# Shaping a nanobody against an ISAs1 family transposase

The starting design was a 125-residue nanobody set against a largely helical surface of an ISAs1 family transposase from Allofrancisella inopinata. Nothing here was measured: every structure and outcome is a prediction.

Target sequence: MSTKATASIFHHFEQVSDPRINRKKRHKLIDIFFMTITAVICGANNWVMIEEFCKSKEEWLNNILDLENGIPSHDTFGRVFAALNTQEFIECFNQWMKDI

Starting nanobody: QVQLVESGGGSVQAGGSLRLSCAASGKNFRLVAMGWFRQAPGKEREGVAALIPALGLTYYADSVKGRFTVSLDNAKNTVYLQMNSLKPEDTALYYCAAGAGDEDEESPLELFAYWGQGTQVTVSA

Predicted structure:
Amino acid sequence: MSTKATASIFHHFEQVSDPRINRKKRHKLIDIFFMTITAVICGANNWVMIEEFCKSKEEWLNNILDLENGIPSHDTFGRVFAALNTQEFIECFNQWMKDI
Amino acid sequence: QVQLVESGGGSVQAGGSLRLSCAASGKNFRLVAMGWFRQAPGKEREGVAALIPALGLTYYADSVKGRFTVSLDNAKNTVYLQMNSLKPEDTALYYCAAGAGDEDEESPLELFAYWGQGTQVTVSA
Repeated sequence: MSTKATASIFHHFEQVSDPRINRKKRHKLIDIFFMTITAVICGANNWVMIEEFCKSKEEWLNNILDLENGIPSHDTFGRVFAALNTQEFIECFNQWMKDI
Repeated sequence: QVQLVESGGGSVQAGGSLRLSCAASGKNFRLVAMGWFRQAPGKEREGVAALIPALGLTYYADSVKGRFTVSLDNAKNTVYLQMNSLKPEDTALYYCAAGAGDEDEESPLELFAYWGQGTQVTVSA
């Protein structure tokens, strides 16, 4: 397991604005990004597969992220990503690519 | 394990075009990230273009925007780099890189875990 990918995700994506205005957020935005990106790296290509990957790796994820509320549903992943400032997310990705 | 084989390099005059191909092969894998990197003599390797299809993300280095296009043919597990309006500064060894999920084995947790041997592109003035 590469700790470089873990550090890169936290380093590059911390600055994205959280679009959610609900004060009771069950999951931090950076944790949602980490779960999504790691699932995609491991082969997930839709939100249902991302949820399934995360549930299968819940113990590992919880050791890294301290997920008090478990794994988000695929609908939660989808809603958060649909509401993101796309340009902010893309810029974080571009900086990650420059640092590879 | 995934193997990447580049092709399509060569020599061309400035203003010309080339299309690089990268064929991925292996057992029980899915391409999850694809990229093109280049290294000129005496310089550090730099990212040229990259694609993460599941997230709809595409990257181009500033020096190639508007001139290069990365694309994927899922049916052939082949990634392409179309290079137009080539300049002498584009002369380099071009590497294909990929991330590949392997459901039957633990995948490396690296975005670009597999690399090709490179194909030379030479652009003369």

Residues are numbered sequentially along each chain, not by an antibody scheme. The binder's CDR1 lay near target I41 and G43. Its CDR2 stretched from target V40 and N45 to F89 and F93, while CDR3 placed hydrophobic side chains against target I41, W60, W96 and M97. Each round substituted residues of the binder, beginning from the best design so far.

## Round 1: R30V/L109Q/F112M

R30 had hydrogen-bonded to the target's G43 backbone, L109 had touched target M1, T38, I41 and W60, and F112 target M97 and I100. Of the two designs, the original was predicted to bind far better. The pose moved, V30 held no lasting contact, Q109 only grazed the target, and M112 kept just I100. Losing a hydrogen bond and hydrophobic contact together probably explained the fall.

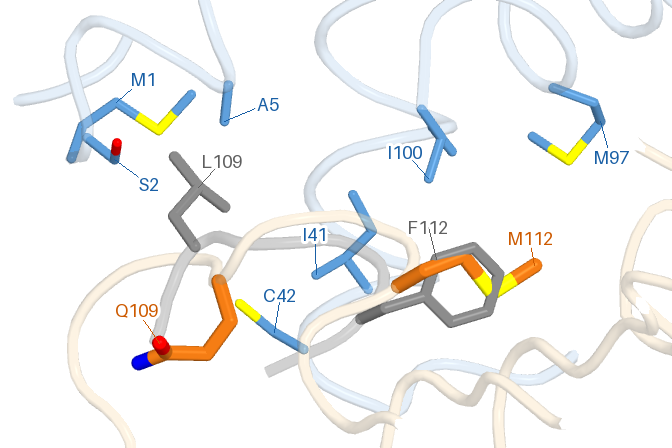
L109Q and F112M near target I41, M97 and I100, with old side chains gray, new ones orange and target residues blue. In every panel, a dashed line is a polar contact in that particular model; the description keeps to bonds found in a majority of the models.

## Round 2: I52F/G101N/L109G

I52 had rested on target F93, G101 had skimmed target I41 to G43, and L109 had covered target T38, I41 and W60. The predicted verdict was a greatly impaired binder. It could not be placed reliably, perhaps because glycine removed a hydrophobic anchor while phenylalanine crowded F93.

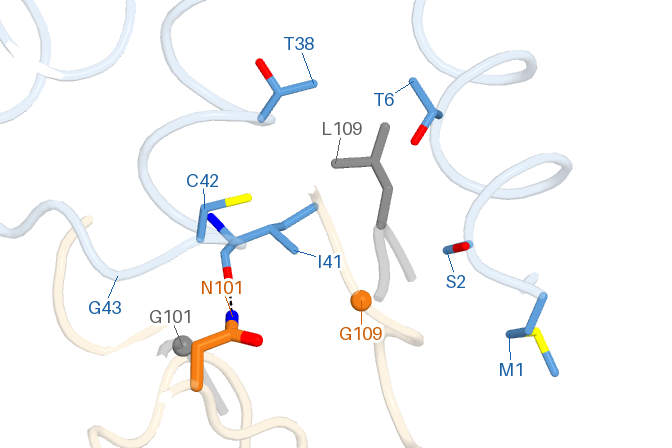
L109G and G101N beside target T38, I41, C42 and G43.

## Round 3: A54F

A54, in CDR2, had touched target V40 and N45. The substitution was a predicted improvement and was carried forward. F54 kept those neighbors and reached target N46, W47 and I50, while binder V32 gained target V40 and binder L57 gained target I90. The ring apparently covered a partly hydrophobic surface beyond the reach of alanine's methyl group.

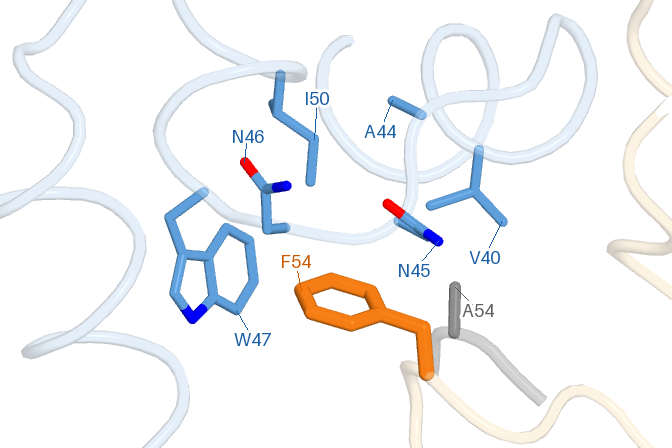
A54F among target V40, N45, N46, W47 and I50.

## Round 4: F54Y/L109V

F54 had spanned target V40 to I50, and L109 had touched target M1, A5, T38, I41 and W60. The best design so far, with A54F, was predicted to bind better than this variant. Y54 hydrogen-bonded to target W47 but left V40, and the shorter V109 reached only target I41 and C42. The new hydrogen bonds may not have repaid the lost packing.

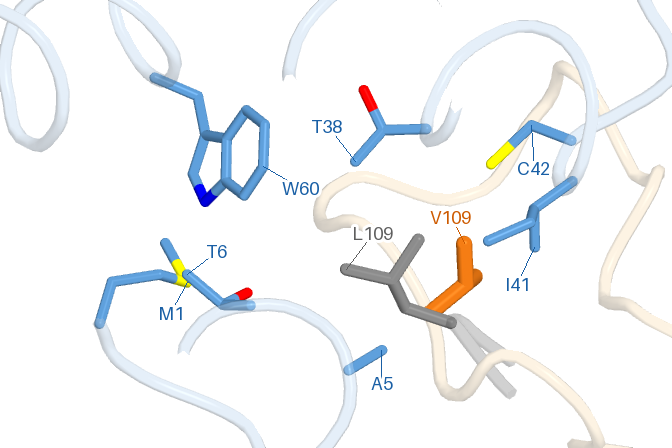
L109V near target T38, I41, C42 and W60.

## Round 5: I52W/L55V

In CDR2, I52 had met target F93 and L55 target V40. The computed verdict was severe impairment, and no dependable binding position emerged. Enlarging one side chain while shortening its neighbor may have spoiled the loop's fit.

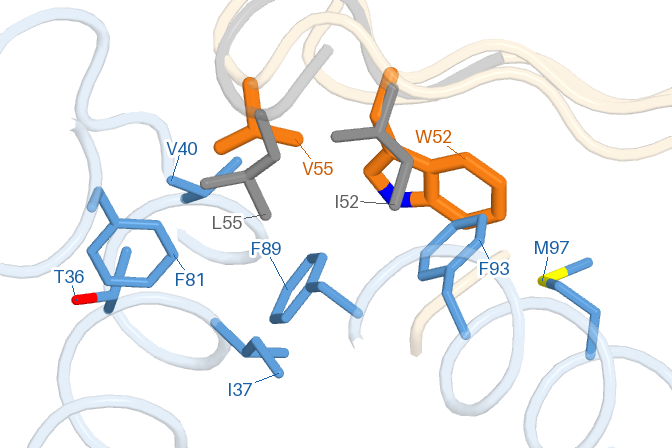
I52W and L55V near target V40, F81 and F93.

## Round 6: F54W/L57N

F54 had lain against the target's W47 and I50 patch, and L57 against target F89, I90 and F93. The pair was predicted to impair binding greatly, leaving the pose uncertain. A polar amide plausibly suited the greasy surface at F89 poorly; tryptophan's own effect could not be separated.

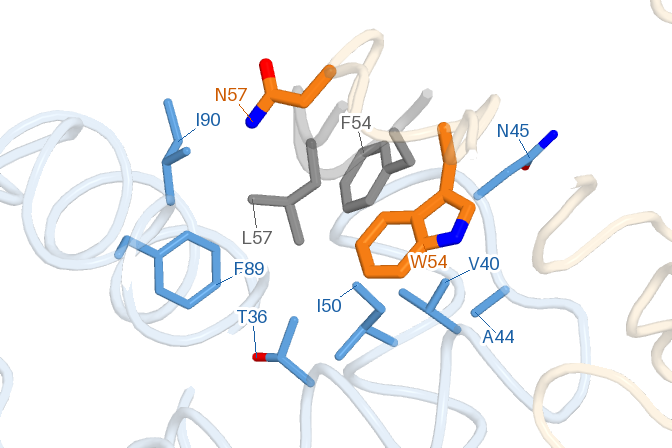
F54W and L57N, laid onto the earlier design's pose, near target V40, I50, F89 and I90.

## Round 7: R30Y/F54E/T58P

R30 had bonded to target G43 and touched N45 and M49, F54 had covered target W47 and I50, and T58 had brushed target F93 and N94. The best design so far was by far the better predicted binder. The variant found no convincing placement. Putting a charge on the hydrophobic patch was one likely cost, and proline may have strained CDR2.

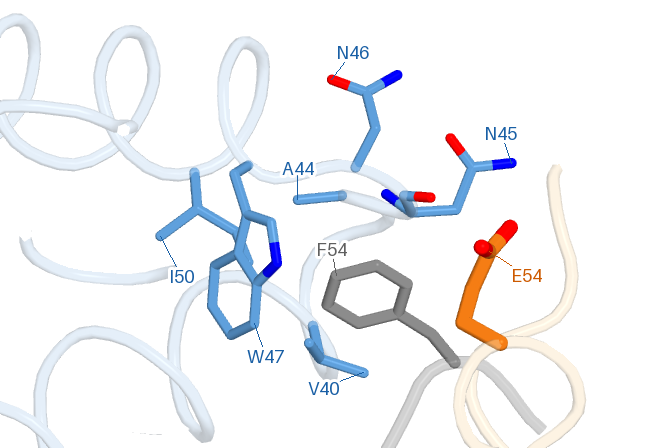
F54E, laid onto the earlier design's pose, by target V40, W47 and I50.

## Round 8: I52D/L57Y/S107W

I52 and L57 had shared target F93, and S107 in CDR3 had touched target C42. The modelled verdict was a much weaker binder, with no trustworthy pose. Aspartate is costly to bury beside an aromatic ring, though either bulky newcomer could also have interfered.

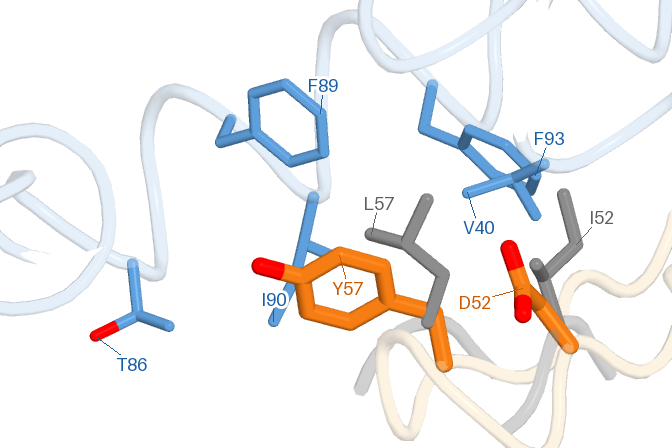
L57Y and I52D near target F89, I90 and F93.

## Round 9: L57M

L57 had nestled against target F89, I90 and F93. This substitution was predicted to be a large impairment. M57 kept both phenylalanines but lost I90. Hydrophobicity alone seemed insufficient, and leucine's branched shape may have mattered, although so small a contact change hardly explained so large a drop.

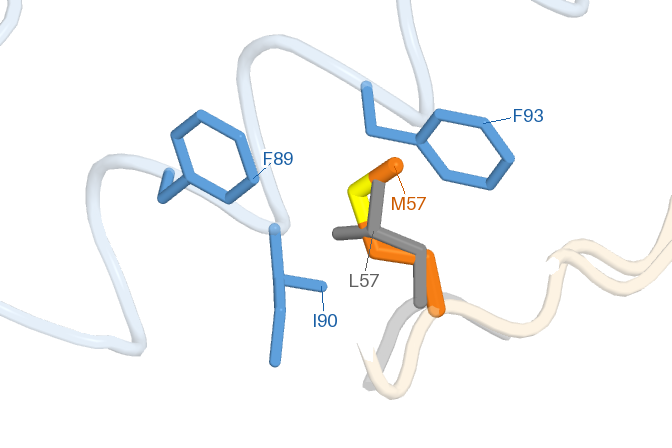
L57M against target F89, I90 and F93.

## Round 10: T58S/G101Q

T58 had lightly touched target F93 and N94, and G101 target C42 and G43. Prediction favored the best design so far over the variant. S58 stayed peripheral, while Q101 pressed against C42 and G43. Binder R30 lost target N45 and binder V32 lost target V40, suggesting that the added bulk nudged CDR1 aside.

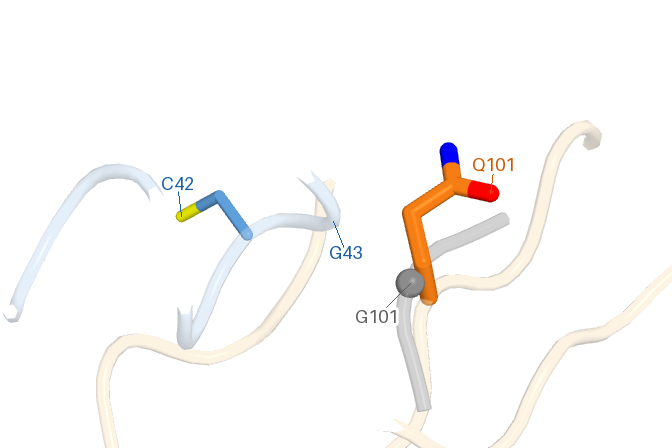
G101Q beside target C42 and G43.

## Round 11: I52V/T58P/L111I

I52 had touched target F93, T58 had lain near target N94, and L111 had met target W96 and M97. The predicted verdict was a badly impaired binder. V52 kept F93, and I111 traded M97 for target I41 and I100. Binder Y59 lost target F93 and binder L109 lost target I41. Proline may have distorted CDR2, but the cause was not isolated.

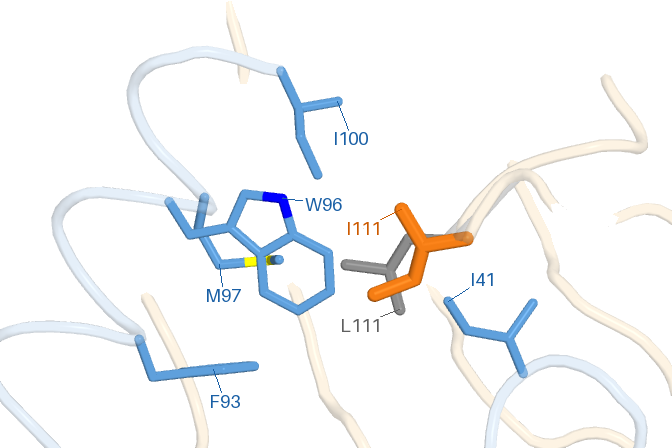
L111I among target I41, W96, M97 and I100.

## Round 12: V32F/I52L/L109V

V32 had touched target V40, I41 and G43, I52 target F93, and L109 a patch including target I41 and W60. Together the substitutions were a predicted impairment. The binder shifted: F32 met target G43 and N45, L52 added V40, and V109 kept I41 and W60. Binder R30 lost its hydrogen bond, perhaps because the new ring crowded CDR1.

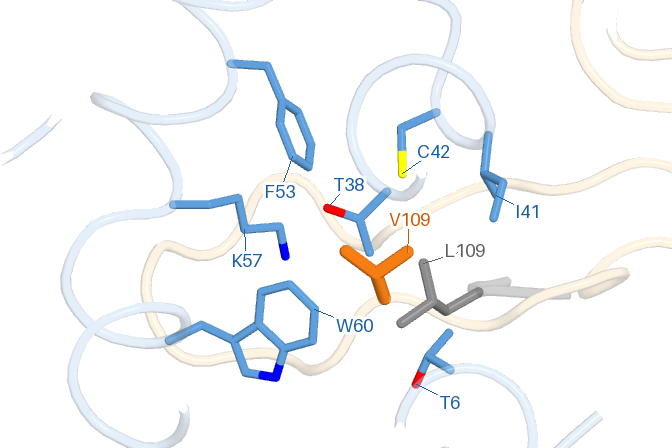
L109V near target T38, I41, C42 and W60.

## Round 13: S107T

S107 had rested on target C42. Neither this variant nor the best design so far was the better predicted binder, so the substitution was not kept. T107 only brushed C42, and binder L109 exchanged contact with target I41 for a backbone hydrogen bond to target A5. These small changes seemingly cancelled.

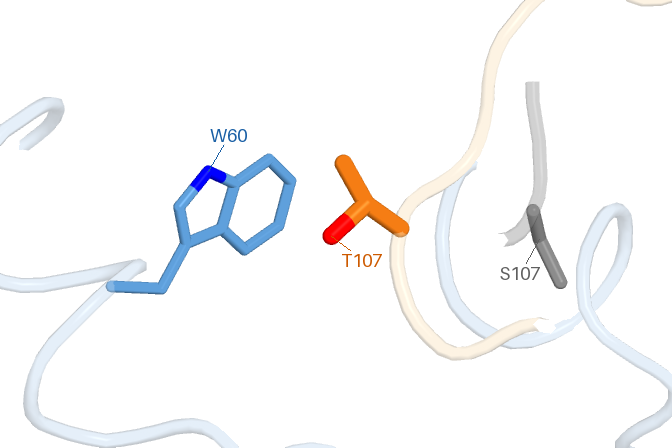
S107T near target W60, with the old binder laid onto the new pose.

## Round 14: R30S/G101L/L111M

R30 had bonded to target G43, G101 had skimmed target C42 and G43, and L111 had met target W96 and M97. The computed verdict was an impaired binder. L101 reached target F53 and W60, and M111 added target I41, F93 and I100. However, S30 lost the hydrogen bond, and binder V32 and L109 both left target I41. The new contacts apparently came at the expense of established ones.

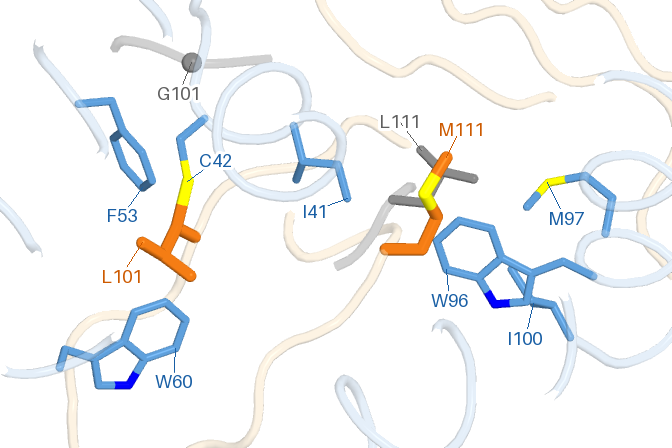
L111M and G101L near target I41, F53, W60 and W96.

## Round 15: V32N/T58S

V32 had lain against target V40, I41 and G43, and T58 had grazed target F93 and N94. The pair was a predicted improvement and joined A54F. N32 hydrogen-bonded to the backbone of target V40, G43 and A44, while S58 remained marginal. An amide suits the exposed backbone where a helix ends, making N32 the likelier contributor, though it was never tested alone.

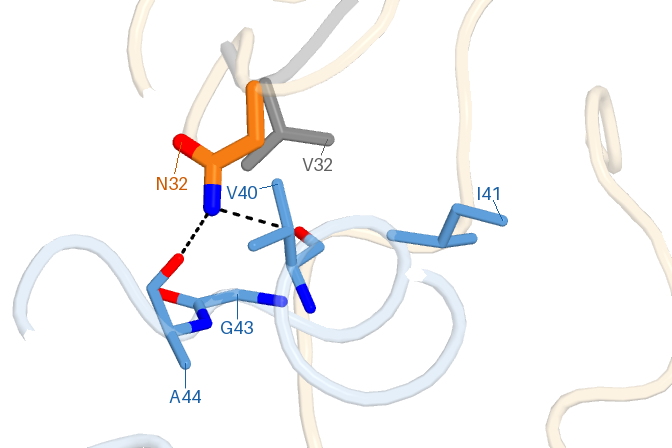
V32N beside target V40, I41, G43 and A44.

## Round 16: F54R/Y59F/P108G

F54 had covered target W47 and I50, Y59 target F93, N94, M97 and K98, and P108 target C42. The best design so far, now including V32N/T58S, was predicted to bind far better. The variant's placement was unresolved. Arginine may have suited the hydrophobic patch poorly, and glycine may have loosened CDR3.

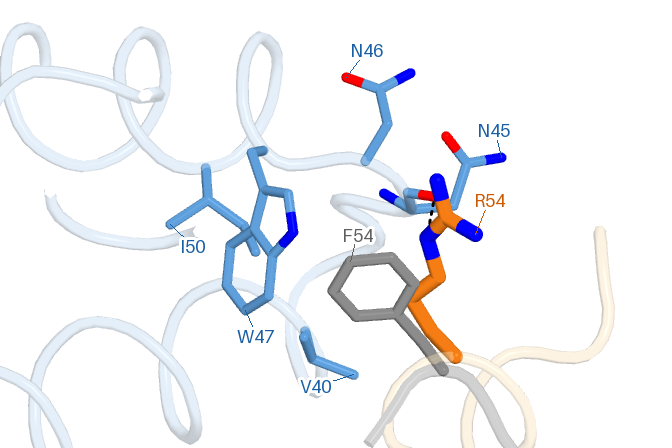
F54R near target V40, N45, W47 and I50.

## Round 17: A100S/D104W/E110Y

In CDR3, A100 had made a backbone hydrogen bond with target I41, D104 had lacked a stable partner, and E110 had touched target T3. The predicted verdict was an improved binder, and all three were kept. S100 preserved the bond, W104 lay against target C42, F53, K57 and W60, and Y110 spread along target S2 to K4. Binder E106 also formed a salt bridge with target K57. The rings probably helped by covering more surface, but their shares were unknown.

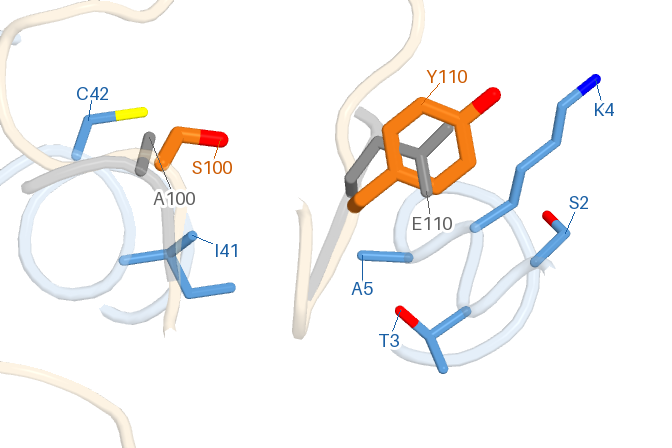
E110Y and A100S near target S2, T3, K4 and I41.

## Round 18: L57K

The binder's L57 had still touched target F89, I90 and F93. The substitution was a large predicted impairment, and no credible pose remained. A flexible, charged side chain presumably could not replace leucine's close hydrophobic fit.

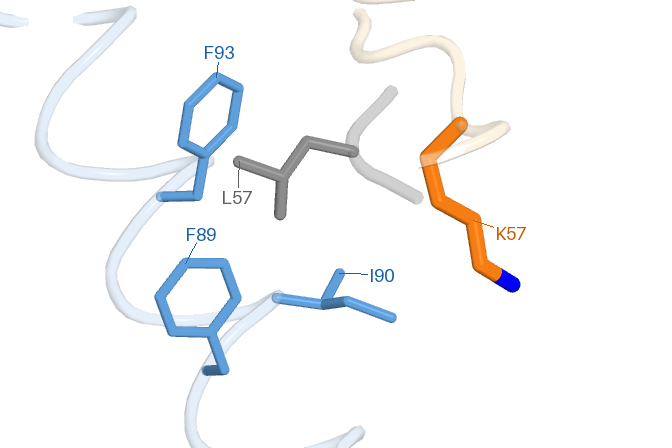
L57K near target F89, I90 and F93.

## What this target wants from a binder

The best design overall came from round 17. It carried V32N/A54F/T58S/A100S/D104W/E110Y and was predicted to bind far better than the start.

Final nanobody: QVQLVESGGGSVQAGGSLRLSCAASGKNFRLNAMGWFRQAPGKEREGVAALIPFLGLSYYADSVKGRFTVSLDNAKNTVYLQMNSLKPEDTALYYCAAGSGDEWEESPLYLFAYWGQGTQVTVSA

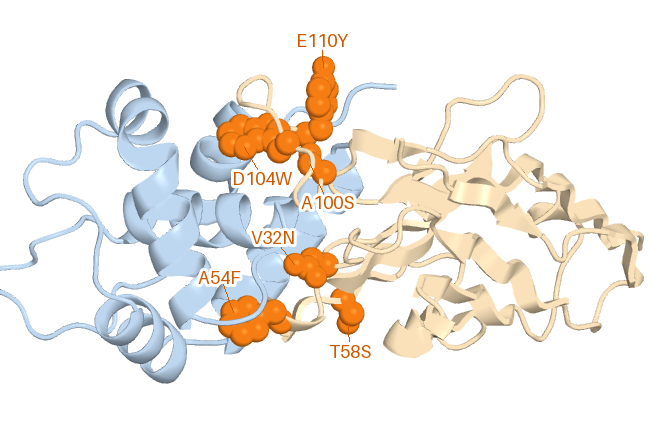
The final complex, with the target pale blue, the binder pale orange and side chains that differ from the start as orange spheres.

The clearest predicted preferences lay in the binder's CDR2: phenylalanine at 54 for target W47 and I50, and leucine at 57 for target F89, I90 and F93. Binder I52, L55 and Y59 completed that face. At the target's V40 to A44 backbone, the predictions favored hydrogen-bonding side chains, binder R30 and N32. In CDR3 they favored a design with aromatic rings at 104, facing target F53 and W60, and at 110, along the target's N terminus, with L109, L111 and F112 retained.

The predictions disfavored replacing binder L57, even with methionine. Charges at binder 52 or 54, proline at 58, larger residues at 101 and shorter or polar ones at 109 appeared only in variants predicted to be worse, but always alongside other substitutions, so those warnings were less certain.